# Reviewing nanobody mutations against a GntR-family regulator

The target is a GntR-family regulatory protein from Micromonosporaceae, possibly a single domain of it. Its site centres on an exposed loop and the end of the preceding helix.

Target sequence: MPAYTKKQRLIDTLTQRIESGEYPPGAKLPSGTELCAEFDVSRQVVRSAIDWLKARGLVEGAPGAGVFVRAQDPH

Starting nanobody: QVQLQESGGGLVQAGGSLRLSCAASGNTSNIRASGWYRQAPGKEREFVAGITSSGKINYADSVKGRFTISRDNAKNTVYLQMNSLKPEDTAVYYCAVIVPRSGGGIGRYTYWGQGTQVTVSS

Backbone model:
Amino acid sequence: MPAYTKKQRLIDTLTQRIESGEYPPGAKLPSGTELCAEFDVSRQVVRSAIDWLKARGLVEGAPGAGVFVRAQDPH
Amino acid sequence: QVQLQESGGGLVQAGGSLRLSCAASGNTSNIRASGWYRQAPGKEREFVAGITSSGKINYADSVKGRFTISRDNAKNTVYLQMNSLKPEDTAVYYCAVIVPRSGGGIGRYTYWGQGTQVTVSS
């Protein structure tokens, strides 16, 4: 197995929280500052993880309001 | 299938309190999370509060400190205690539950109740 990156651990954790309903549809994710603090990662790592989650349709941004779990049933 | 029935809505003056209930029936064993959403006329539905089967809780920023979600597993019932109500809390409140997608894949399925009206007068 390739080594786990800080980015991949962040992605996996956020994905698990979304799928378990800890972050339910329509819920706001913690801010970038909060995620940096929680995961001890740079803002660039957080941005990369959020962009990955957006690309997979798990979250969406609302300008000026933050990042939210997509309300649509993905399947 | 899961069926959801909300109750406890009504008319209340600003500053008042209400408690909403959501009773779940049917195939409730696979519920991962339960929660509350609301929709005011002419607005999109918004998330209010949620609680997972493991007890983790999430609130929308607009209700933090005023609303409390809780659960009674013996009754398959989720509650929303709404304190310090404001006219902008006026909406139809919907209960929702998240279950695993059938077939064991990644993803989730959401069931919705019919809604209960909350009206907060000034």

Numbering is sequential along each chain, not an antibody scheme. All structures and binding effects here are model predictions, not experimental findings.

The nanobody's CDR1 meets the helix end at target Glu19 and Ser20, while CDR2, CDR3 and framework residues Tyr37 and Phe47 surround the loop from target Gly21 to Ala27. Each candidate mutates the current lead, initially this nanobody, and is compared with it.

## Lysine 56 to tyrosine, asparagine 58 to alanine, arginine 108 to methionine

In CDR2, Lys56 forms a salt bridge with target Glu22, and Asn58 hydrogen-bonds to that residue's backbone. In CDR3, Arg108 bonds to the backbone of target Arg70. The predicted effect is negative, with no reliable pose. The replacements cannot reproduce these polar interactions, a plausible cost.

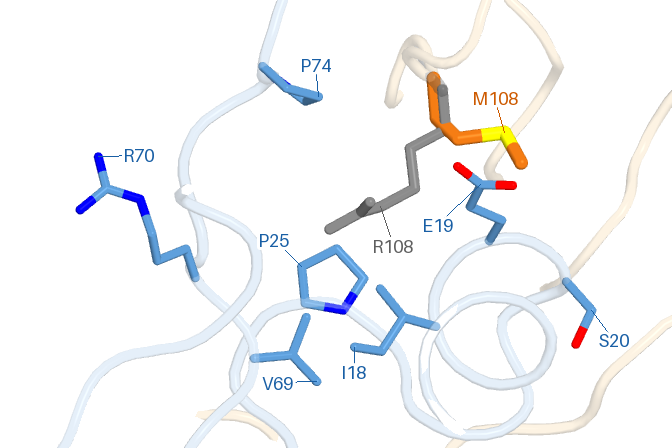
Arginine 108 to methionine, overlaid on the earlier pose near target Glu19, Pro25 and Arg70, with the old side chain gray, the new orange and the target blue. Throughout, dashed lines are the polar contacts of just the one model drawn; the discussion ignores those that don't recur across predictions.

## Arginine 101 to phenylalanine, arginine 108 to tyrosine

CDR3's Arg101 grazes target His75, and Arg108 bonds to target Arg70. This candidate is less likely to bind, by the model, and has no dependable placement. Rigid rings may fit poorly where flexible arginines sat.

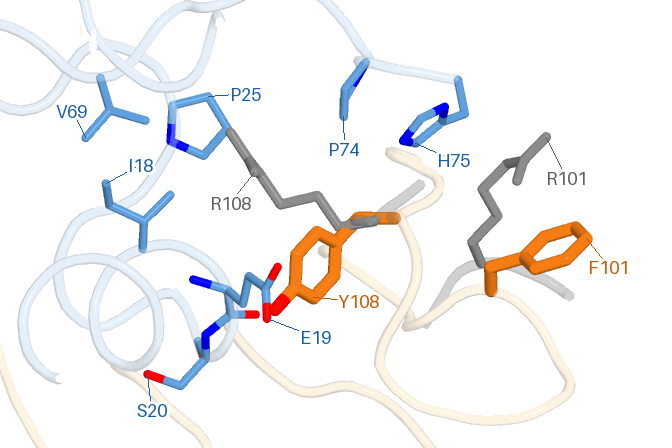
Arginine 101 to phenylalanine and arginine 108 to tyrosine, overlaid on the earlier pose near target Pro25 and His75.

## Arginine 32 to asparagine, asparagine 58 to tyrosine

CDR1's Arg32 bonds to the backbone of target Glu19 and rests against Ser20; Asn58 bonds to target Glu22. The pair is predicted to be neutral, so the lead stays.

Asn32 bonds to the backbone of target Ser20 instead. Tyr58 keeps its bond and adds packing on target Pro24 and Ala27, but the nanobody's Phe47 loses Pro24, and its Arg108 switches from target Arg70 to Ile18. Gains and losses appear to cancel.

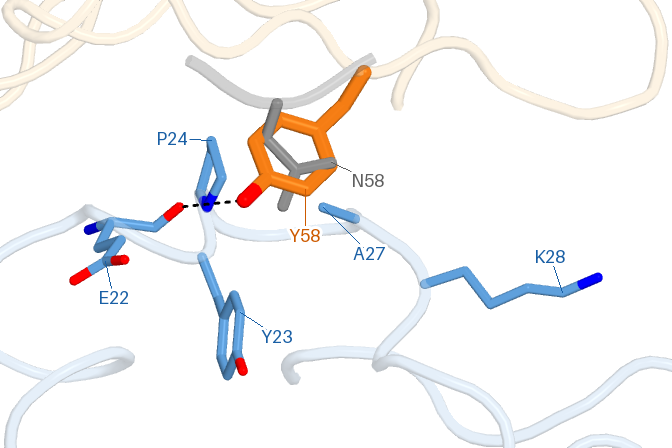
Asparagine 58 to tyrosine, with target Glu22, Pro24 and Ala27.

## Threonine 52 to aspartate, tyrosine 109 to histidine

CDR2's Thr52 lies against target Gly21 and Glu22; CDR3's Tyr109 has no steady contact. Together the mutations are predicted to stabilize the complex, and both carry forward.

Asp52 touches target Glu22, bringing like charges together, and His109 makes no lasting contact. These contacts do not explain the gain.

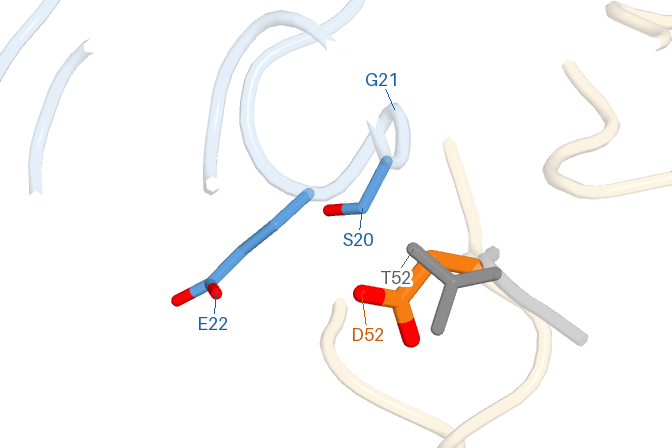
Threonine 52 to aspartate, beside target Gly21 and Glu22.

## Arginine 101 to tryptophan, arginine 108 to tyrosine

Arg101 now brushes target Pro74, while Arg108 lies on target Pro25 and bonds to Arg70. The predicted effect is strongly negative, and the pose is uncertain. Aromatic bulk again seems unsuitable, though either position could be responsible.

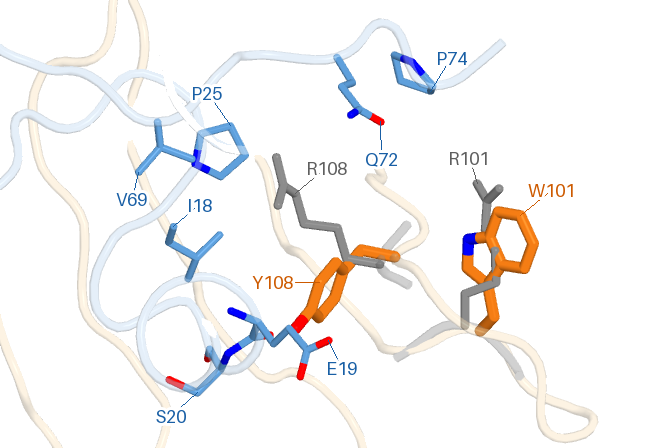
Arginine 101 to tryptophan and arginine 108 to tyrosine, overlaid on the earlier pose near target Pro25 and Pro74.

## Arginine 108 to valine, threonine 110 to valine

Arg108 still engages target Pro25 and Arg70; nearby Thr110 has no consistent partner. The candidate is predicted to be beneficial and becomes the current lead.

Val108 packs against target Glu19 and Pro25, its backbone bonding to Gln72, while Val110 skims target Pro25 and Gln72. Compact nonpolar side chains may let CDR3 settle against the proline ring.

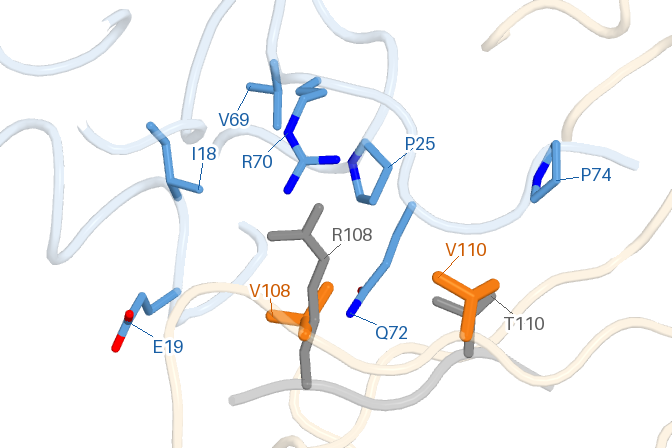
Arginine 108 to valine and threonine 110 to valine, with target Glu19, Pro25 and Gln72.

## Isoleucine 106 to leucine

CDR3's Ile106 sits against target Arg56 and Leu58. This lone mutation is predicted to stabilize the complex and is kept.

Leu106 has the same partners, and neighbouring Gly107 gains a backbone hydrogen bond to target Glu19. Branching farther from the main chain probably helps the loop make that bond.

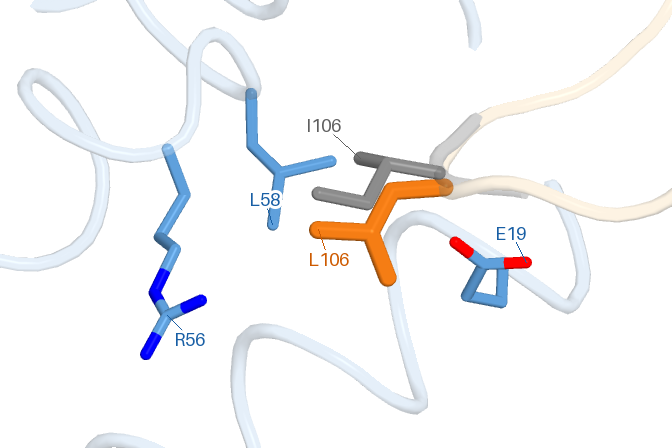
Isoleucine 106 to leucine, with target Glu19, Arg56 and Leu58.

## Aspartate 52 to tyrosine, glycine 107 to tyrosine

Asp52 abuts target Glu22, and Gly107 holds the new bond to target Glu19. The model makes this candidate far less likely to bind and cannot place it reliably. Both positions lie close to the target and may lack room for a ring.

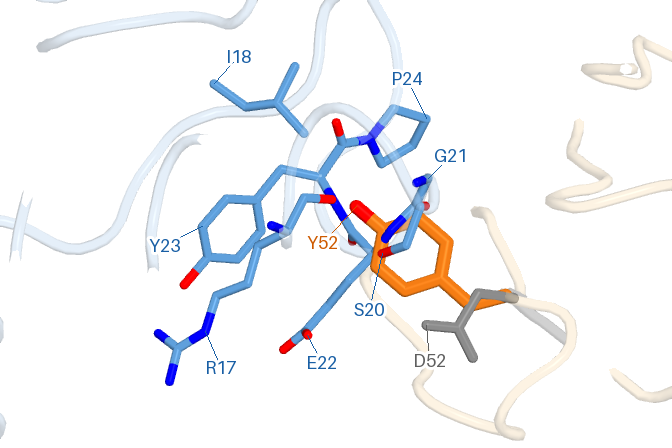
Aspartate 52 to tyrosine, overlaid on the earlier pose near target Gly21 and Glu22.

## Aspartate 52 to lysine

This mutation reverses the charge of Asp52, which faces the negative target Glu22. It is predicted to be strongly deleterious, leaving no trustworthy pose. Size seems to outweigh charge here: short threonine and aspartate fit, whereas lysine and tyrosine probably crowd the target loop.

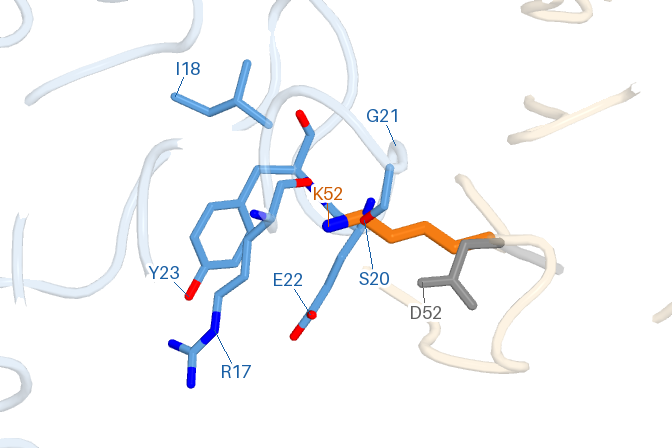
Aspartate 52 to lysine, overlaid on the earlier pose near target Ser20, Gly21 and Glu22.

## Glycine 107 to arginine, valine 108 to serine

Gly107 bonds to target Glu19, and Val108 covers target Glu19 and Pro25. A large destabilization is predicted, with the pose unresolved. Arginine may disturb a backbone shape that glycine permits, and serine offers little nonpolar surface.

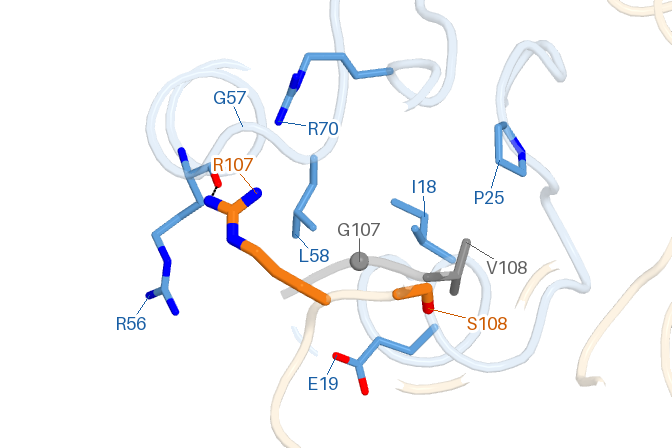
Glycine 107 to arginine and valine 108 to serine, with target Glu19, Pro25 and Arg56.

## Alanine 33 to glycine, valine 108 to arginine

CDR1's Ala33 touches target Gly21; Val108 rests on target Glu19 and Pro25. The predicted effect is sharply negative, and no convincing pose emerges. Glycine removes a packing methyl group, and arginine, tolerated at 108 earlier, may no longer suit the altered CDR3.

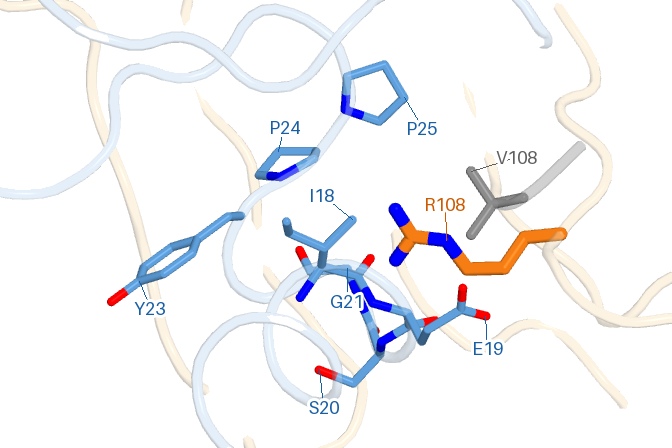
Valine 108 to arginine, overlaid on the earlier pose near target Glu19 and Pro25.

## Arginine 32 to glycine, leucine 106 to isoleucine

Arg32 holds target Glu19 and Ser20, while Leu106 meets target Arg56 and Leu58. The pair is predicted to destabilize the complex greatly, and its placement is unreliable. It undoes a favorable mutation and removes the side chain at the helix end, so both changes may contribute.

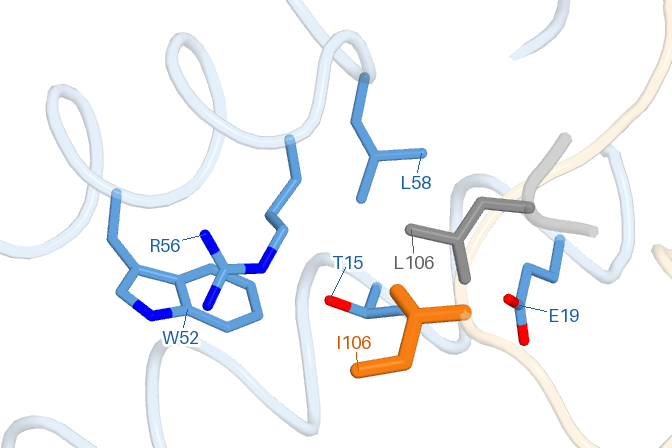
Leucine 106 to isoleucine, with target Trp52, Arg56 and Leu58.

## Serine 53 to arginine, isoleucine 98 to leucine, tyrosine 111 to phenylalanine

CDR3's Ile98 lies across target Pro24 and Pro25; Ser53 in CDR2 and Tyr111 in CDR3 lack steady contacts. The predicted effect is positive, and all three join the lead.

Leu98 covers the same prolines, while Arg53 and Phe111 remain unengaged. Leucine may fit better, but the unchanged contacts leave the gain unexplained.

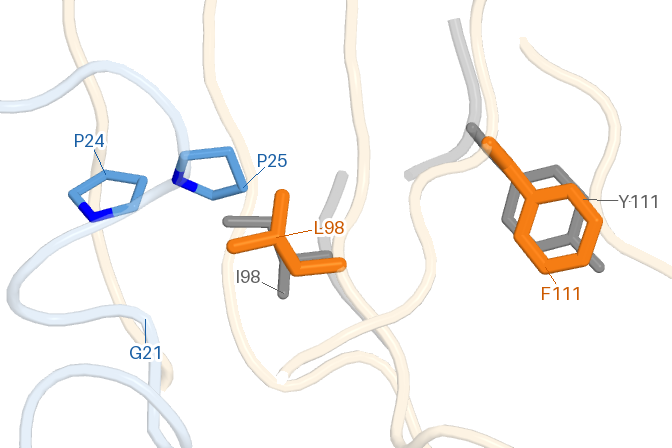
Isoleucine 98 to leucine and tyrosine 111 to phenylalanine, with target Pro24 and Pro25.

## Arginine 32 to lysine, leucine 98 to histidine

Arg32 now adds a salt bridge to its backbone bond with target Glu19, and Leu98 covers target Pro24 and Pro25. By the model, the candidate is much less likely to bind and has no secure pose. Lysine keeps the charge without arginine's bonding geometry, and polar histidine may suit the prolines poorly.

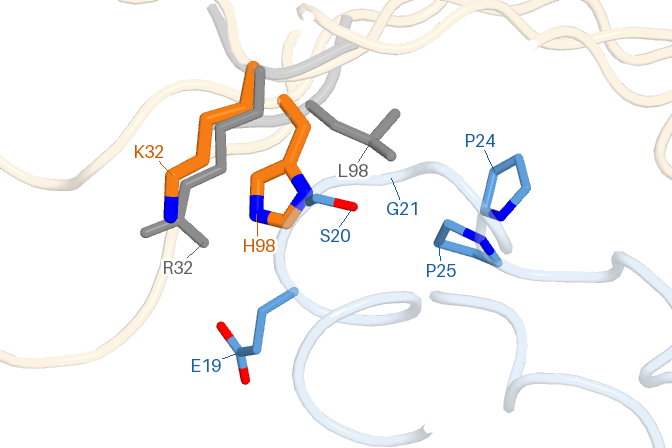
Arginine 32 to lysine and leucine 98 to histidine, overlaid on the earlier pose near target Glu19, Pro24 and Pro25.

## Histidine 109 to tyrosine, valine 110 to methionine

His109 grazes target Gln72, which Val110 both packs against and bonds through its backbone. These mutations are predicted to be highly deleterious.

Met110 contacts target Pro25 and Gln72 without that bond, and Tyr109 has no steady partner. The pose shifts: the nanobody's Arg32 loses its salt bridge, Asn58 leaves target Pro24, and Leu106 leaves target Arg56. The larger side chains may displace the whole nanobody.

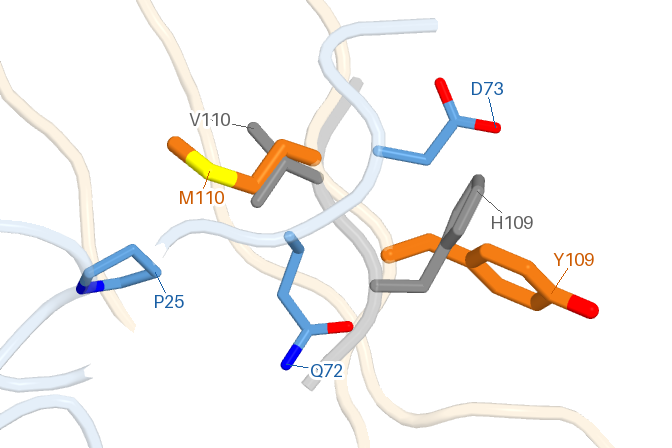
Histidine 109 to tyrosine and valine 110 to methionine, with target Pro25, Gln72 and Asp73.

## Serine 34 to threonine, aspartate 52 to threonine, serine 102 to arginine, glycine 105 to glutamate

Asp52 still faces target Glu22. CDR1's Ser34 and CDR3's Ser102 have no regular partners, and Gly105 brushes target Glu19. The set is predicted to stabilize the complex and becomes the current lead.

Thr52 regains target Gly21 and removes the like-charge pairing. Thr34 and Arg102 stay unengaged, Glu105 only skims target Glu19, and the nanobody's Asp61 loses a salt bridge to target Lys28. Relieved repulsion is a plausible reason, though no mutation is isolated.

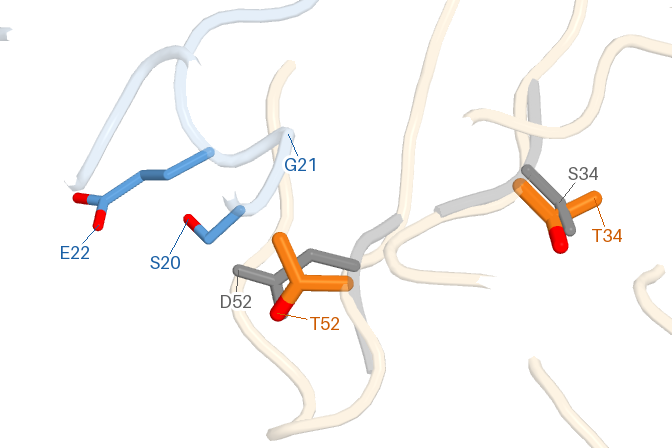
Serine 34 to threonine and aspartate 52 to threonine, with target Gly21 and Glu22.

## Leucine 98 to isoleucine, leucine 106 to tyrosine

Leu98 spans target Pro24 and Pro25, while Leu106 rests on target Trp52, Arg56 and Leu58. The predicted effect is negative, so the lead stands.

Tyr106 additionally reaches target Thr15, but Ile98 loses target Pro24. The nanobody's Ala33 and Phe47 also release target Gly21, Gly26 and Ala27. Extra reach at the edge apparently fails to offset looser packing on the central loop.

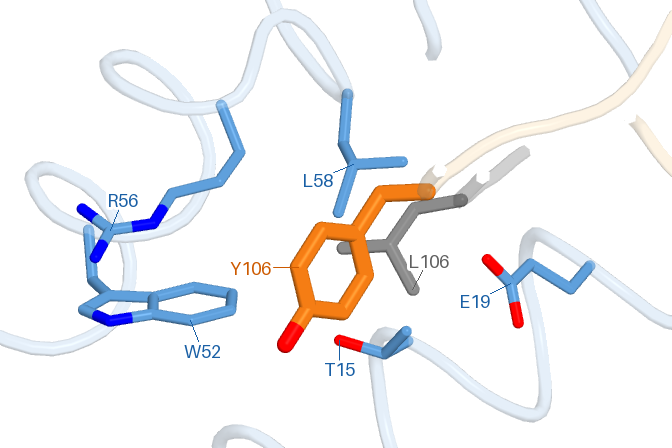
Leucine 106 to tyrosine, with target Thr15, Trp52, Arg56 and Leu58.

## What the predictions favor

The best design is the lead formed when threonine returns to position 52 alongside Thr34, Arg102 and Glu105. It also retains Arg53, Leu98, Leu106, Val108, His109, Val110 and Phe111. It is predicted to bind far better than the start, with a confidently modelled interface.

Final nanobody: QVQLQESGGGLVQAGGSLRLSCAASGNTSNIRATGWYRQAPGKEREFVAGITRSGKINYADSVKGRFTISRDNAKNTVYLQMNSLKPEDTAVYYCAVLVPRRGGELGVHVFWGQGTQVTVSS

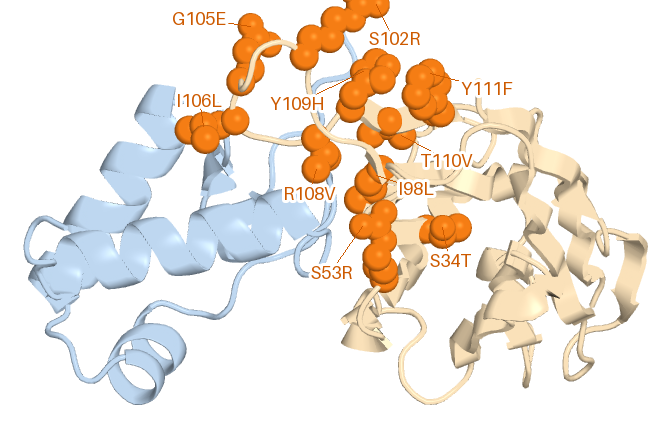
The final complex, with the target pale blue, the nanobody pale orange and side chains that differ from the start as orange spheres.

The predictions favor nonpolar cover for the target's Pro24–Pro25 loop: leucine at nanobody position 98 and valine at 108, supported by Tyr37 and Phe47, which are never varied. Leucine at 106 suits the patch of target Trp52, Arg56 and Leu58, with Gly107 bonding to target Glu19. Around target Gly21 and Glu22, they favor small side chains at nanobody positions 33 and 52, while Arg32, Lys56 and Asn58 supply polar anchors.

They argue against long or bulky residues at nanobody positions 52 and 107, aromatics at 101 and 108 together, and edge contacts gained at the central loop's expense. Only leucine over isoleucine at 106 and aspartate over lysine at 52 rest on single mutations; the other preferences are inferred from combinations.